# Building a β-strand interface on a DUF4176 domain

The binder covers a mostly nonpolar surface on a DUF4176 domain-containing protein from Streptococcus. The patch combines one target strand, the loop that follows it, the start of a neighboring helix and the loop near the N-terminus. Aliphatic and aromatic side chains dominate it, with a few charged residues along one side. The binder is a minibinder of 73 residues, with two helices and three strands, and the strands do most of the contacting.

All structures and outcomes here are computed: each effect comes from a model's predicted complex and its interface score, and no experiment has tested any of them.

Target sequence: MKQQLPIGSVVMVKGSSQPLMIVSQFPVTTLDGQTGYFDFGAVILPSGLTGKELIFFNKEDIERLVFVGYVDVTFQDLLQRYDELIADIPYPRLTVPERAGAADEA

Starting binder sequence: MSEEEEYEEFVARVEAVLARHSRSPRDRPRLLFAFELGDSGFVAVFLDRRGVTHTVRERSAEEVERRIDEILR

A model of the two together, with the target as the first chain:
């Protein structure tokens, strides 16, 4: 399944009660000293971006789609180029499995 | 049926209804985005021939098709 969502989409992720609005596609970040990418970067609603931090997660972390964001031809172009864009990212894909209550990921 | 096969069948169904409302290959409604996720259902976003964007979200692919057909008649 093509699983990229448009900017402005609102989702509920597993293990969280706060809705998240997607504001970034394929963000690169550093987590625990490892540089990599996630599918999405998001802000917590209703306050949105209140500082400098995003919440990062992947499509498999999504429990429910609340609202479909902004779609136009530029987003369609991103979807058409999805595999190319991912192949060009020179970092591994990161994951966040402990959001579901996992205590330790050694 | 796998989720990938279900998604591909959904996309094909949406493309078919959009094609039924075309005047020509250059003058047709255009699928911009499609999505399926379990209990969240099926989503299609398409651009009609006047350049207006429509979002349709239903519990089944058949309902999405029916709704698109109604929008474009």

In the starting model, binder residues L32, F33, F35 and L37 on strand 1 lie against target residues that include L5, P6, L65, V71 and F75. On strand 2, S40 meets L65, V43 meets V68 and V45 meets V71. On strand 3, the R57 side chain hydrogen-bonds to the backbone of L65.

## Strand 3 and the target's V68 loop

The first design carries three mutations: P to I at position 29, T to K at position 55 and R to I at position 57. Together they are likely an improvement, and this design becomes the parent. I29, in a loop, has no steady target contact, and neither did P29. On strand 3, T55 touches nothing steadily, whereas K55 hydrogen-bonds through its side chain to the backbone of V68 and G69 and also lies against V68. R57 gives up its hydrogen bond to L65, and I57 instead packs against L65, F67 and V68. A nonpolar side chain plausibly suits these nonpolar neighbors better than a charged one, though the three mutations are not separated.

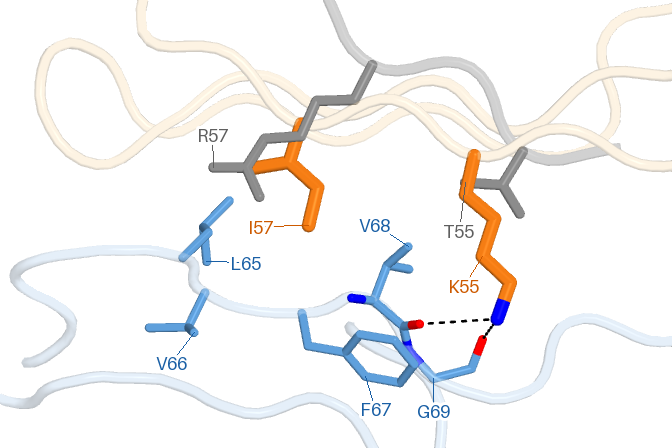
Close-up of R57I and T55K with the old side chains in gray, the new ones in orange and target residues L65, V66, F67, V68 and G69 in blue. Throughout, dashed lines are the polar contacts of just the one model drawn; the text counts only contacts that most of the models share.

The next design changes R to T at position 59, in a binder loop. The mutation weakens predicted affinity for the target, so the parent stays. R59 sits close to the target's R64, a pairing of like charges, and T59 has no steady contact at all. Removing that repulsion might be expected to help. However, S40 on strand 2 also loses its hydrogen bond to the backbone of I62 and its packing against I62 and E63. Those losses may outweigh any relief, but that is an inference.

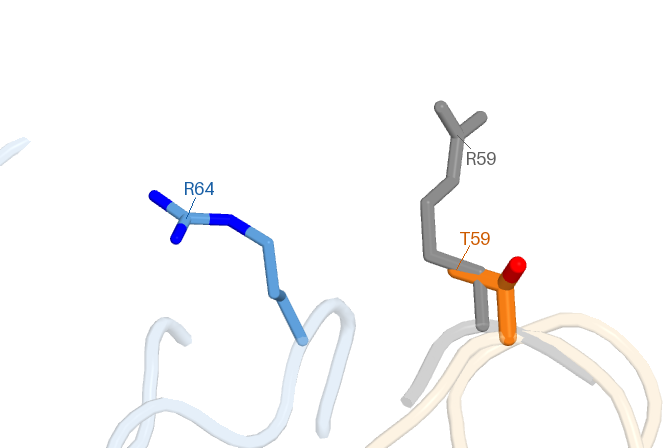
Close-up of R59T beside target residue R64.

## Strand 1 against the N-terminal loop

Here F becomes W at position 35 on strand 1, and S becomes A at position 40 on strand 2. All told, the variant is predicted to bind the target more strongly, and it is the new parent. F35 packs against Q3, Q4, L5, K59 and L65, while W35 keeps only Q3, L5 and L65. S40 hydrogen-bonds to the backbone of I62 and E63, and A40 loses those bonds but keeps its backbone pairing with L65. V43 gains contact with L65, while L37 loses I62 and I57 loses L65. On contacts alone the gain is unexplained. A larger aromatic ring and a less polar neighbor may simply suit a nonpolar patch, and the design doesn't show which mutation matters more.

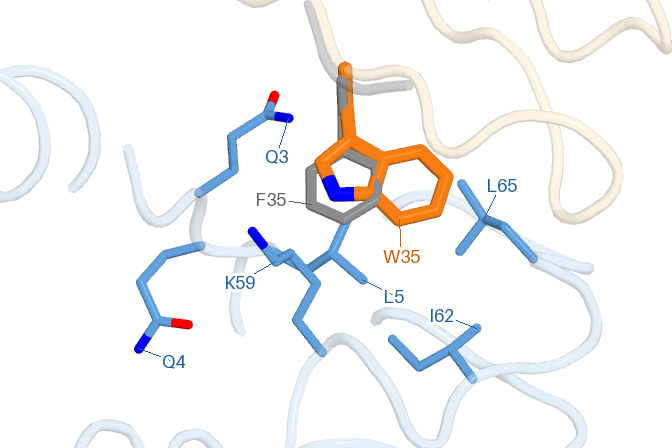
Close-up of F35W with target residues Q3, Q4, L5, K59, I62 and L65.

Three mutations follow: F to M at position 33, A to W at position 40 and I to Y at position 57. The sequence containing them is predicted to bind the target far more loosely, and the parent is kept. In the parent, F33 lies against L5, P6, V68, V71, F75 and L79, A40 pairs with L65 through its backbone, and I57 packs on F67 and V68. With the mutations, the model no longer settles on a reliable placement, so the new side chains have no contacts to interpret. W40 is much bulkier than alanine and may not fit beside the target strand, but the other two changes could be equally to blame.

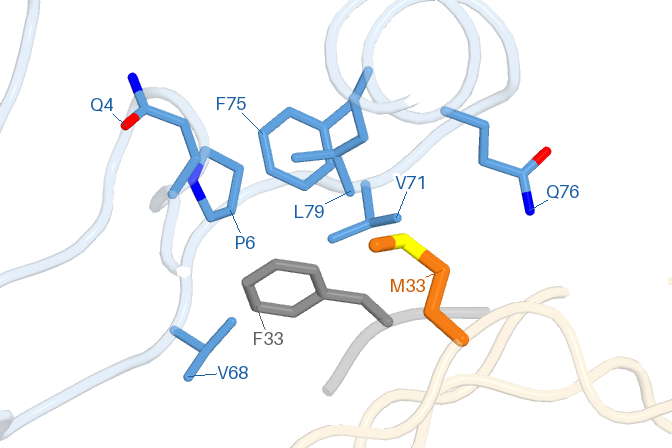
Close-up of F33M with target residues Q4, P6, V68, V71, F75, Q76 and L79.

## Helix 1 and the backbone bond to Q3

This design pairs V to T at position 17, in helix 1, with E to D at position 36, on strand 1. The combination is likely a large setback, and the parent stays. Neither V17 nor T17 has a steady target contact. Position 36 keeps its backbone hydrogen bond to Q3 whether it is E or D. Elsewhere, W35 gains K59, Y7 loses M1 and V45 loses V68. These small shifts don't account for so large a predicted drop.

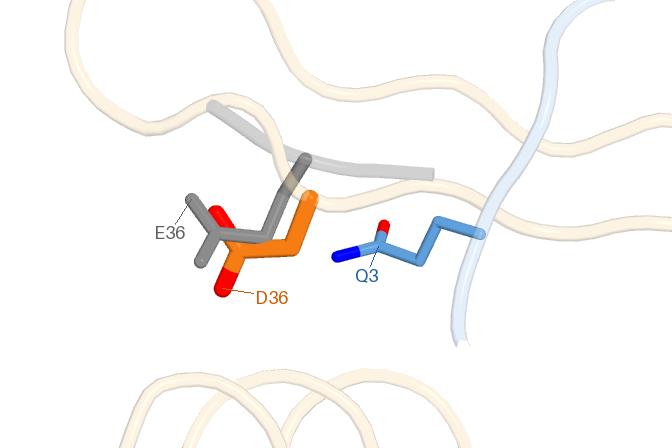
Close-up of E36D, tried together with V17T, and target residue Q3.

E to D at position 36 returns, now with E to R at position 9 in helix 1. The pair greatly weakens predicted affinity for the target, and the parent is again retained. Position 9 has no steady contact before or after its charge is reversed, and D36 keeps the backbone bond to Q3. W35 gains Q4 but loses L65, L37 gains L65 and A40 gains I62. With as much contact gained as lost, the interface offers no clear reason for the result.

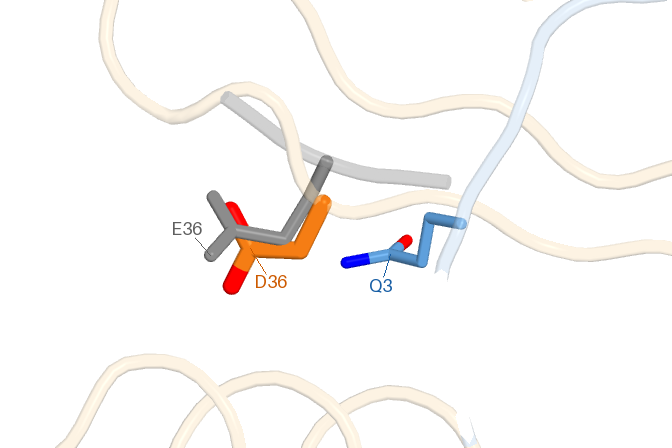
Close-up of E36D, tried together with E9R, and target residue Q3.

The next design has a single mutation, E to R at position 15, also in helix 1. All told, the variant is predicted to bind the target no differently, and the parent is unchanged. Neither side chain has a steady contact with the target. Even a full charge reversal probably has little to act on here, because the position lies away from the interface.

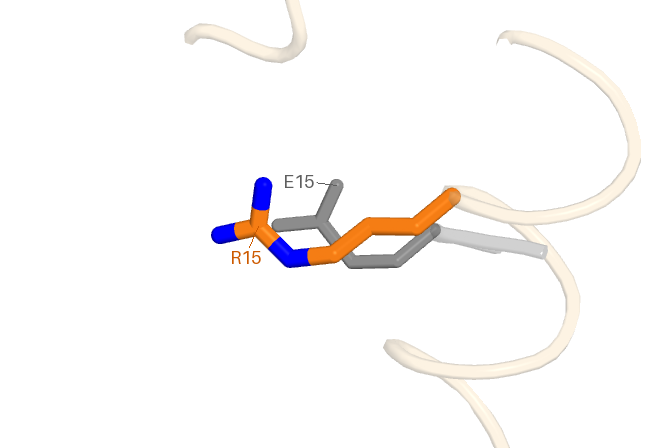
Close-up of E15R, with no target residue close enough to be drawn.

## Positions 33 and 35 on the nonpolar patch

Three strand positions change together: W to S at position 35, A to H at position 40 and I to Y at position 57. The sequence containing them is predicted to bind the target far more loosely, so the parent holds. W35 had packed against Q3, L5 and L65, A40 had paired with L65, and I57 had covered F67 and V68. No dependable placement emerges for the new version. Serine is small and polar, so it can't replace the nonpolar surface of tryptophan. That may contribute, though the three mutations can't be told apart.

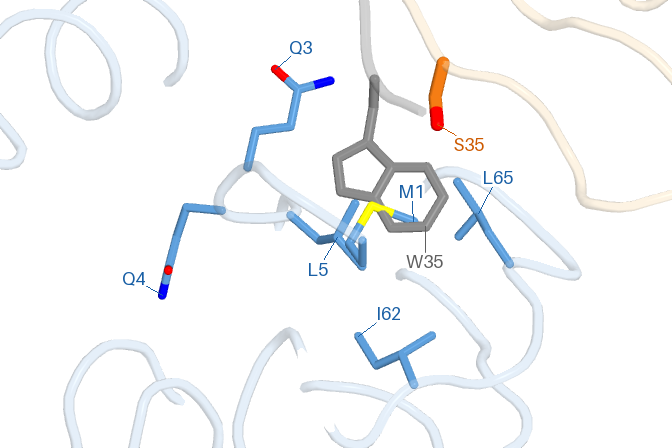
Close-up of W35S with target residues M1, Q3, Q4, L5, I62 and L65.

Now strand 1 takes F to N at position 33, W to I at position 35 and E to S at position 36. This set is likely a setback, and the parent is kept. N33 makes a side-chain hydrogen bond to the backbone of Q4 and still packs on V71 and F75, but it gives up L5, P6, V68 and L79. I35 touches Q4 and L5, losing Q3 and L65. S36 retains the backbone bond to Q3. The likeliest reading is that one new polar contact doesn't repay the nonpolar coverage lost at two positions.

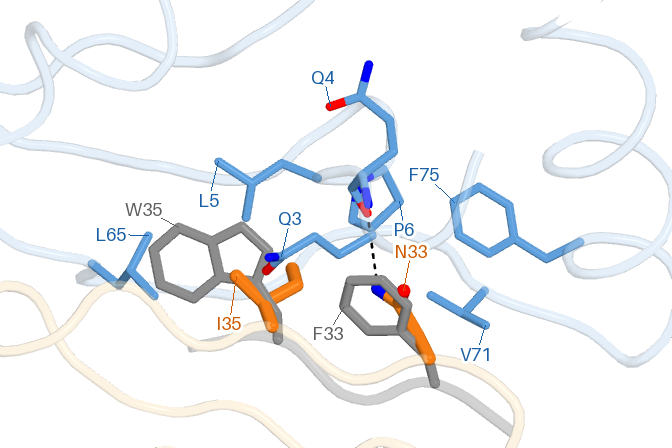
Close-up of F33N and W35I with target residues Q3, Q4, L5, P6, L65, V71 and F75.

E to D at position 36 appears once more, this time with I to V at position 71 in helix 2. The pair weakens predicted affinity for the target by a wide margin, and the parent stays. Position 71 makes no steady contact in either form. D36 loses the backbone bond to Q3, W35 trades L65 for Q4 and K59, and L37 trades K59 for L65. The lost bond is a tempting explanation, but the two earlier designs with D36 kept it and fared just as badly, so it can't be the whole story.

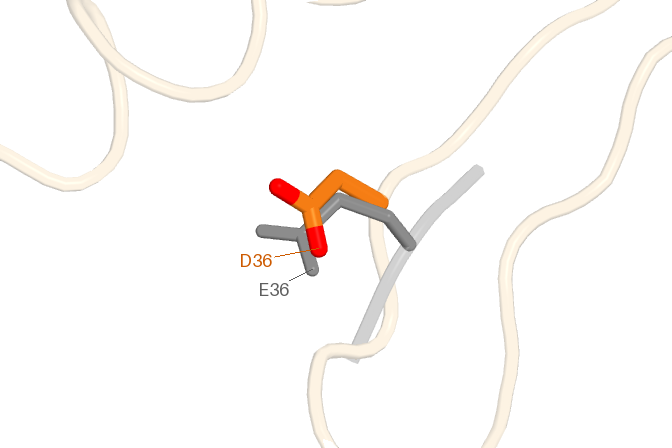
Close-up of E36D, tried together with I71V, with no target residue close enough to be drawn.

Next come F to H at position 33 and L to M at position 37. All told, the variant is predicted to bind the target more weakly, and the parent remains. H33 behaves much as N33 did: its side chain hydrogen-bonds to the backbone of Q4 and it packs on V71 and F75, while L5, P6, V68 and L79 are lost. M37 keeps L37's contact with K59, and Y7 loses M1. A more polar ring in a nonpolar pocket is a reasonable suspect.

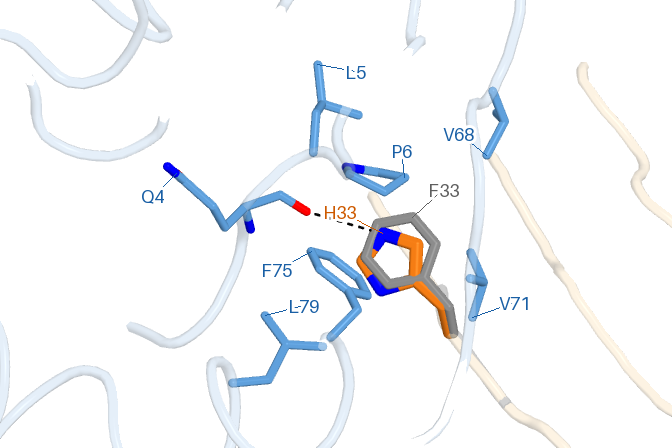
Close-up of F33H with target residues Q4, L5, P6, V68, V71, F75 and L79.

Positions 33 and 35 then change together, F to V and W to R. The sequence containing both is predicted to bind the target far more loosely, leaving the parent in place. The model finds no trustworthy arrangement, so the broad contacts of F33 and those of W35 with Q3, L5 and L65 have no visible replacement. Placing a positive charge on a nonpolar patch, with the target's K59 nearby, is a plausible cause, but V33 may share the blame.

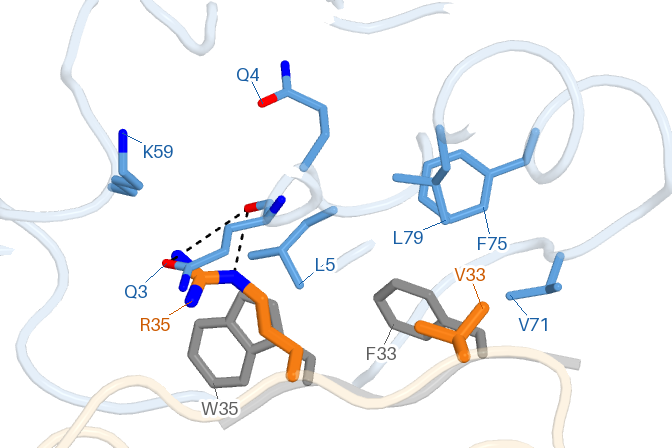
Close-up of F33V and W35R with target residues Q3, Q4, L5, K59, V71, F75 and L79.

The next design combines F to G at position 33 with E to D at position 36. It is likely an improvement, and it becomes the parent. G33 gives up all of F33's packing and makes only light contact with M1 and Q76. The binder shifts on the target as a whole: L32 now packs on V71, D72 and V73, while W35 loses L65. D36 keeps the backbone bond to Q3. Glycine, having no side chain, may leave room for this shift. The two mutations are not separated, but D36 is evidently tolerated in this setting.

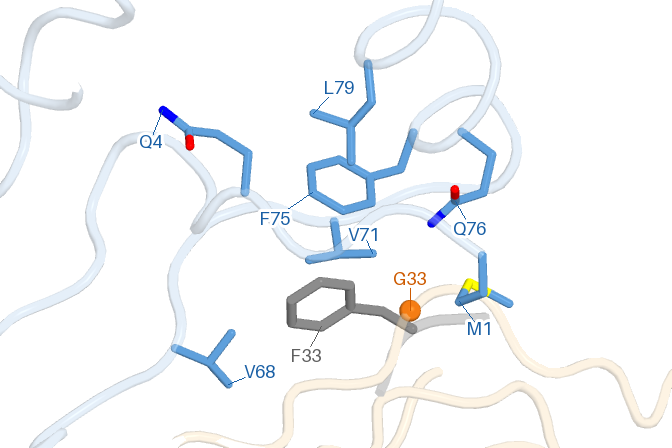
Close-up of F33G with target residues M1, Q4, V68, V71, F75, Q76 and L79.

## Position 45 beneath V68 and V71

On strand 2, V becomes S at position 45, alone. The mutation greatly weakens predicted affinity for the target, and the parent stays. V45 packs on V68 and V71, and with S45 the model loses any firm placement. Serine is both smaller and more polar than valine, and either difference could matter.

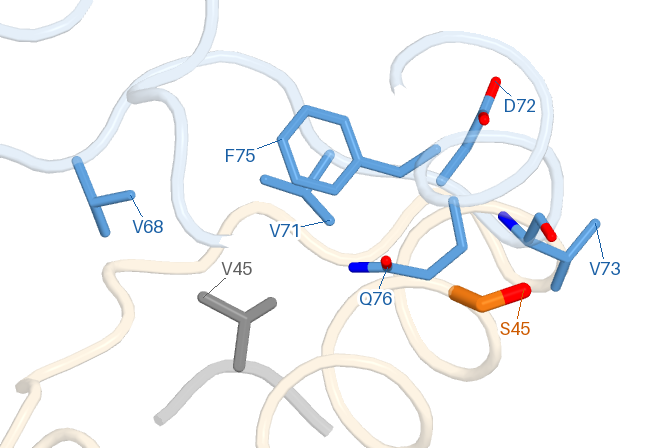
Close-up of V45S, laid onto the earlier design's pose, with target residues V68, V71, D72, V73, F75 and Q76.

The same position then takes V to A, again alone. All told, this variant is predicted to bind the target far more weakly, and the parent is retained. Once more no reliable placement appears. Alanine is nonpolar, so polarity can't be the only issue; the smaller side chain probably fills too little of the space against V68 and V71.

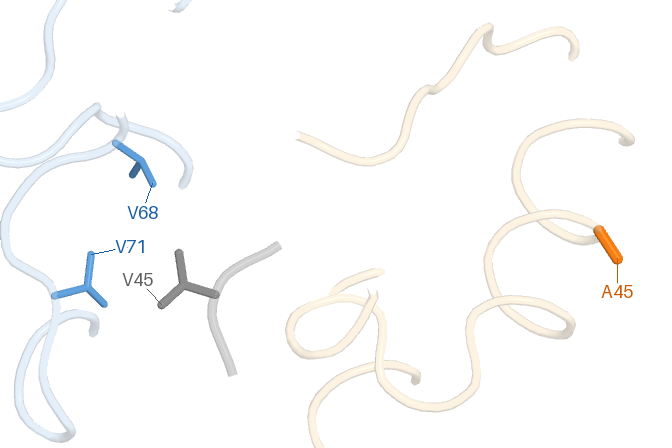
Close-up of V45A, laid onto the earlier design's pose, with target residues V68 and V71.

Three mutations come next: L to N at position 32, W to F at position 35 and V to Y at position 45. The sequence containing them is predicted to bind the target far more loosely, and the parent is unchanged. In that parent, L32 packs on V71, D72 and V73 and has a backbone bond to Q76. W35 hydrogen-bonds through its side chain to the backbone of Q3 and Q4 and packs widely, from Q3 to F75. None of this can be traced in the new model, which has no settled pose. Phenylalanine can't make tryptophan's side-chain hydrogen bonds, which may be part of the loss, alongside a polar residue at 32 and a bulky one at 45.

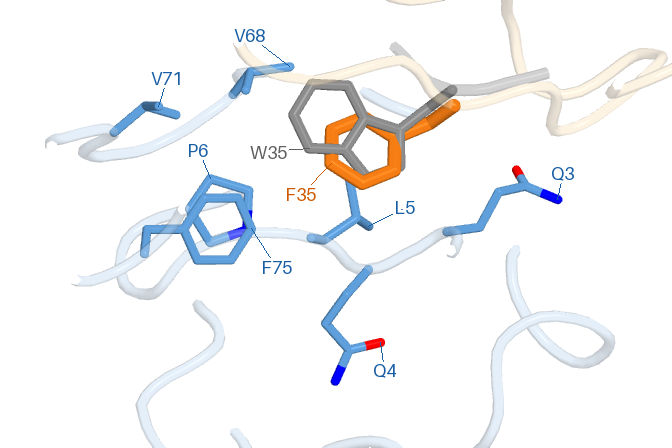
Close-up of W35F with target residues Q3, Q4, L5, P6, V68, V71 and F75.

## The turn and strand 2 along L65

Where strand 1 turns into strand 2, D becomes Y at position 39 and A becomes R at position 40. The pair is likely a large setback, and the parent stands. D39 only grazes E63, while A40 packs on I62 and R64 and pairs with L65 through its backbone. The new version has no confident placement. R40 would bring a long, positively charged side chain toward the target's R64, a plausible source of trouble, though Y39 can't be excluded.

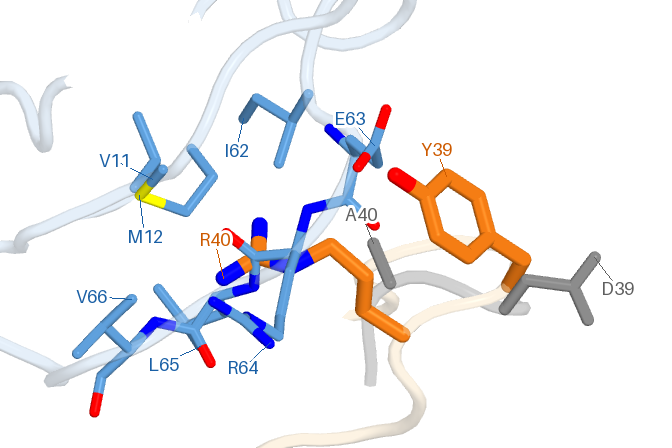
Close-up of A40R and D39Y, laid onto the earlier design's pose, with target residues V11, M12, I62, E63, R64, L65 and V66.

A single mutation on strand 2 changes V to A at position 43. It improves predicted affinity for the target, and the design carrying it takes over as parent. V43 packs on L65 and V68, whereas A43 only brushes them, and W35 loses Q4. The contacts therefore don't explain the gain. A smaller side chain may let the strands sit more comfortably, but that is a guess.

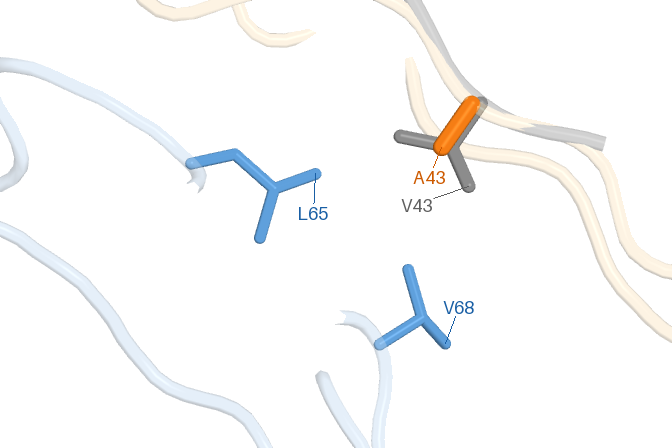
Close-up of V43A with target residues L65 and V68.

This last parent is the best design overall, and it is predicted to be far better than the start. It carries I29, G33, W35, D36, A40, A43, K55 and I57.

Final binder sequence: MSEEEEYEEFVARVEAVLARHSRSPRDRIRLLGAWDLGDAGFAAVFLDRRGVTHKVIERSAEEVERRIDEILR

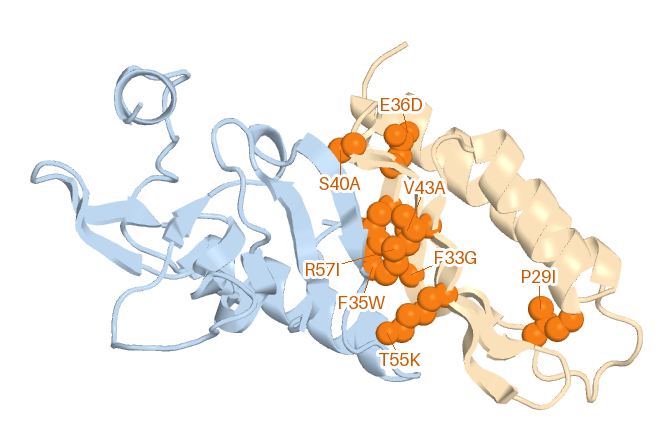
The whole final complex, with the target in pale blue, the binder in pale orange and the side chains that differ from the start as orange spheres.

## What this target wants from a binder

The predictions favor a nonpolar strand surface on the binder, held in register by backbone bonds to Q3, L65 and Q76 of the target. Position 45 gives the clearest lesson: valine fits against V68 and V71, and serine or alanine alone is enough to lose the pose. Position 43, on the same strand, favors the smaller alanine, so filling space helps only at particular sites.

Position 35 appears to want tryptophan, which reaches the N-terminal loop by packing and by side-chain hydrogen bonds. Every replacement tried there fares worse, but always alongside other mutations. Position 32 is best left as leucine, against V71, D72 and V73, on similarly mixed evidence. Position 57 favors isoleucine over arginine or tyrosine, and position 55 favors lysine, which can reach the backbone of V68 and G69; neither is isolated.

Position 40 seems to need something small beside L65, since tryptophan, histidine and arginine all appear in designs that lose their pose. Position 33 depends on context: phenylalanine outperforms polar replacements in the earlier pose, yet glycine accompanies the shift to a better one. Aspartate at position 36 likewise appears in both failing and improved designs, so it deserves no fixed rule.

What to avoid, on these predictions, is polar or charged side chains on the nonpolar patch, bulk beside L65, and extra positive charge near K59 and R64. That last caution is tentative, because removing R59 near R64 doesn't help. Helix positions facing away from the target offer little direct gain.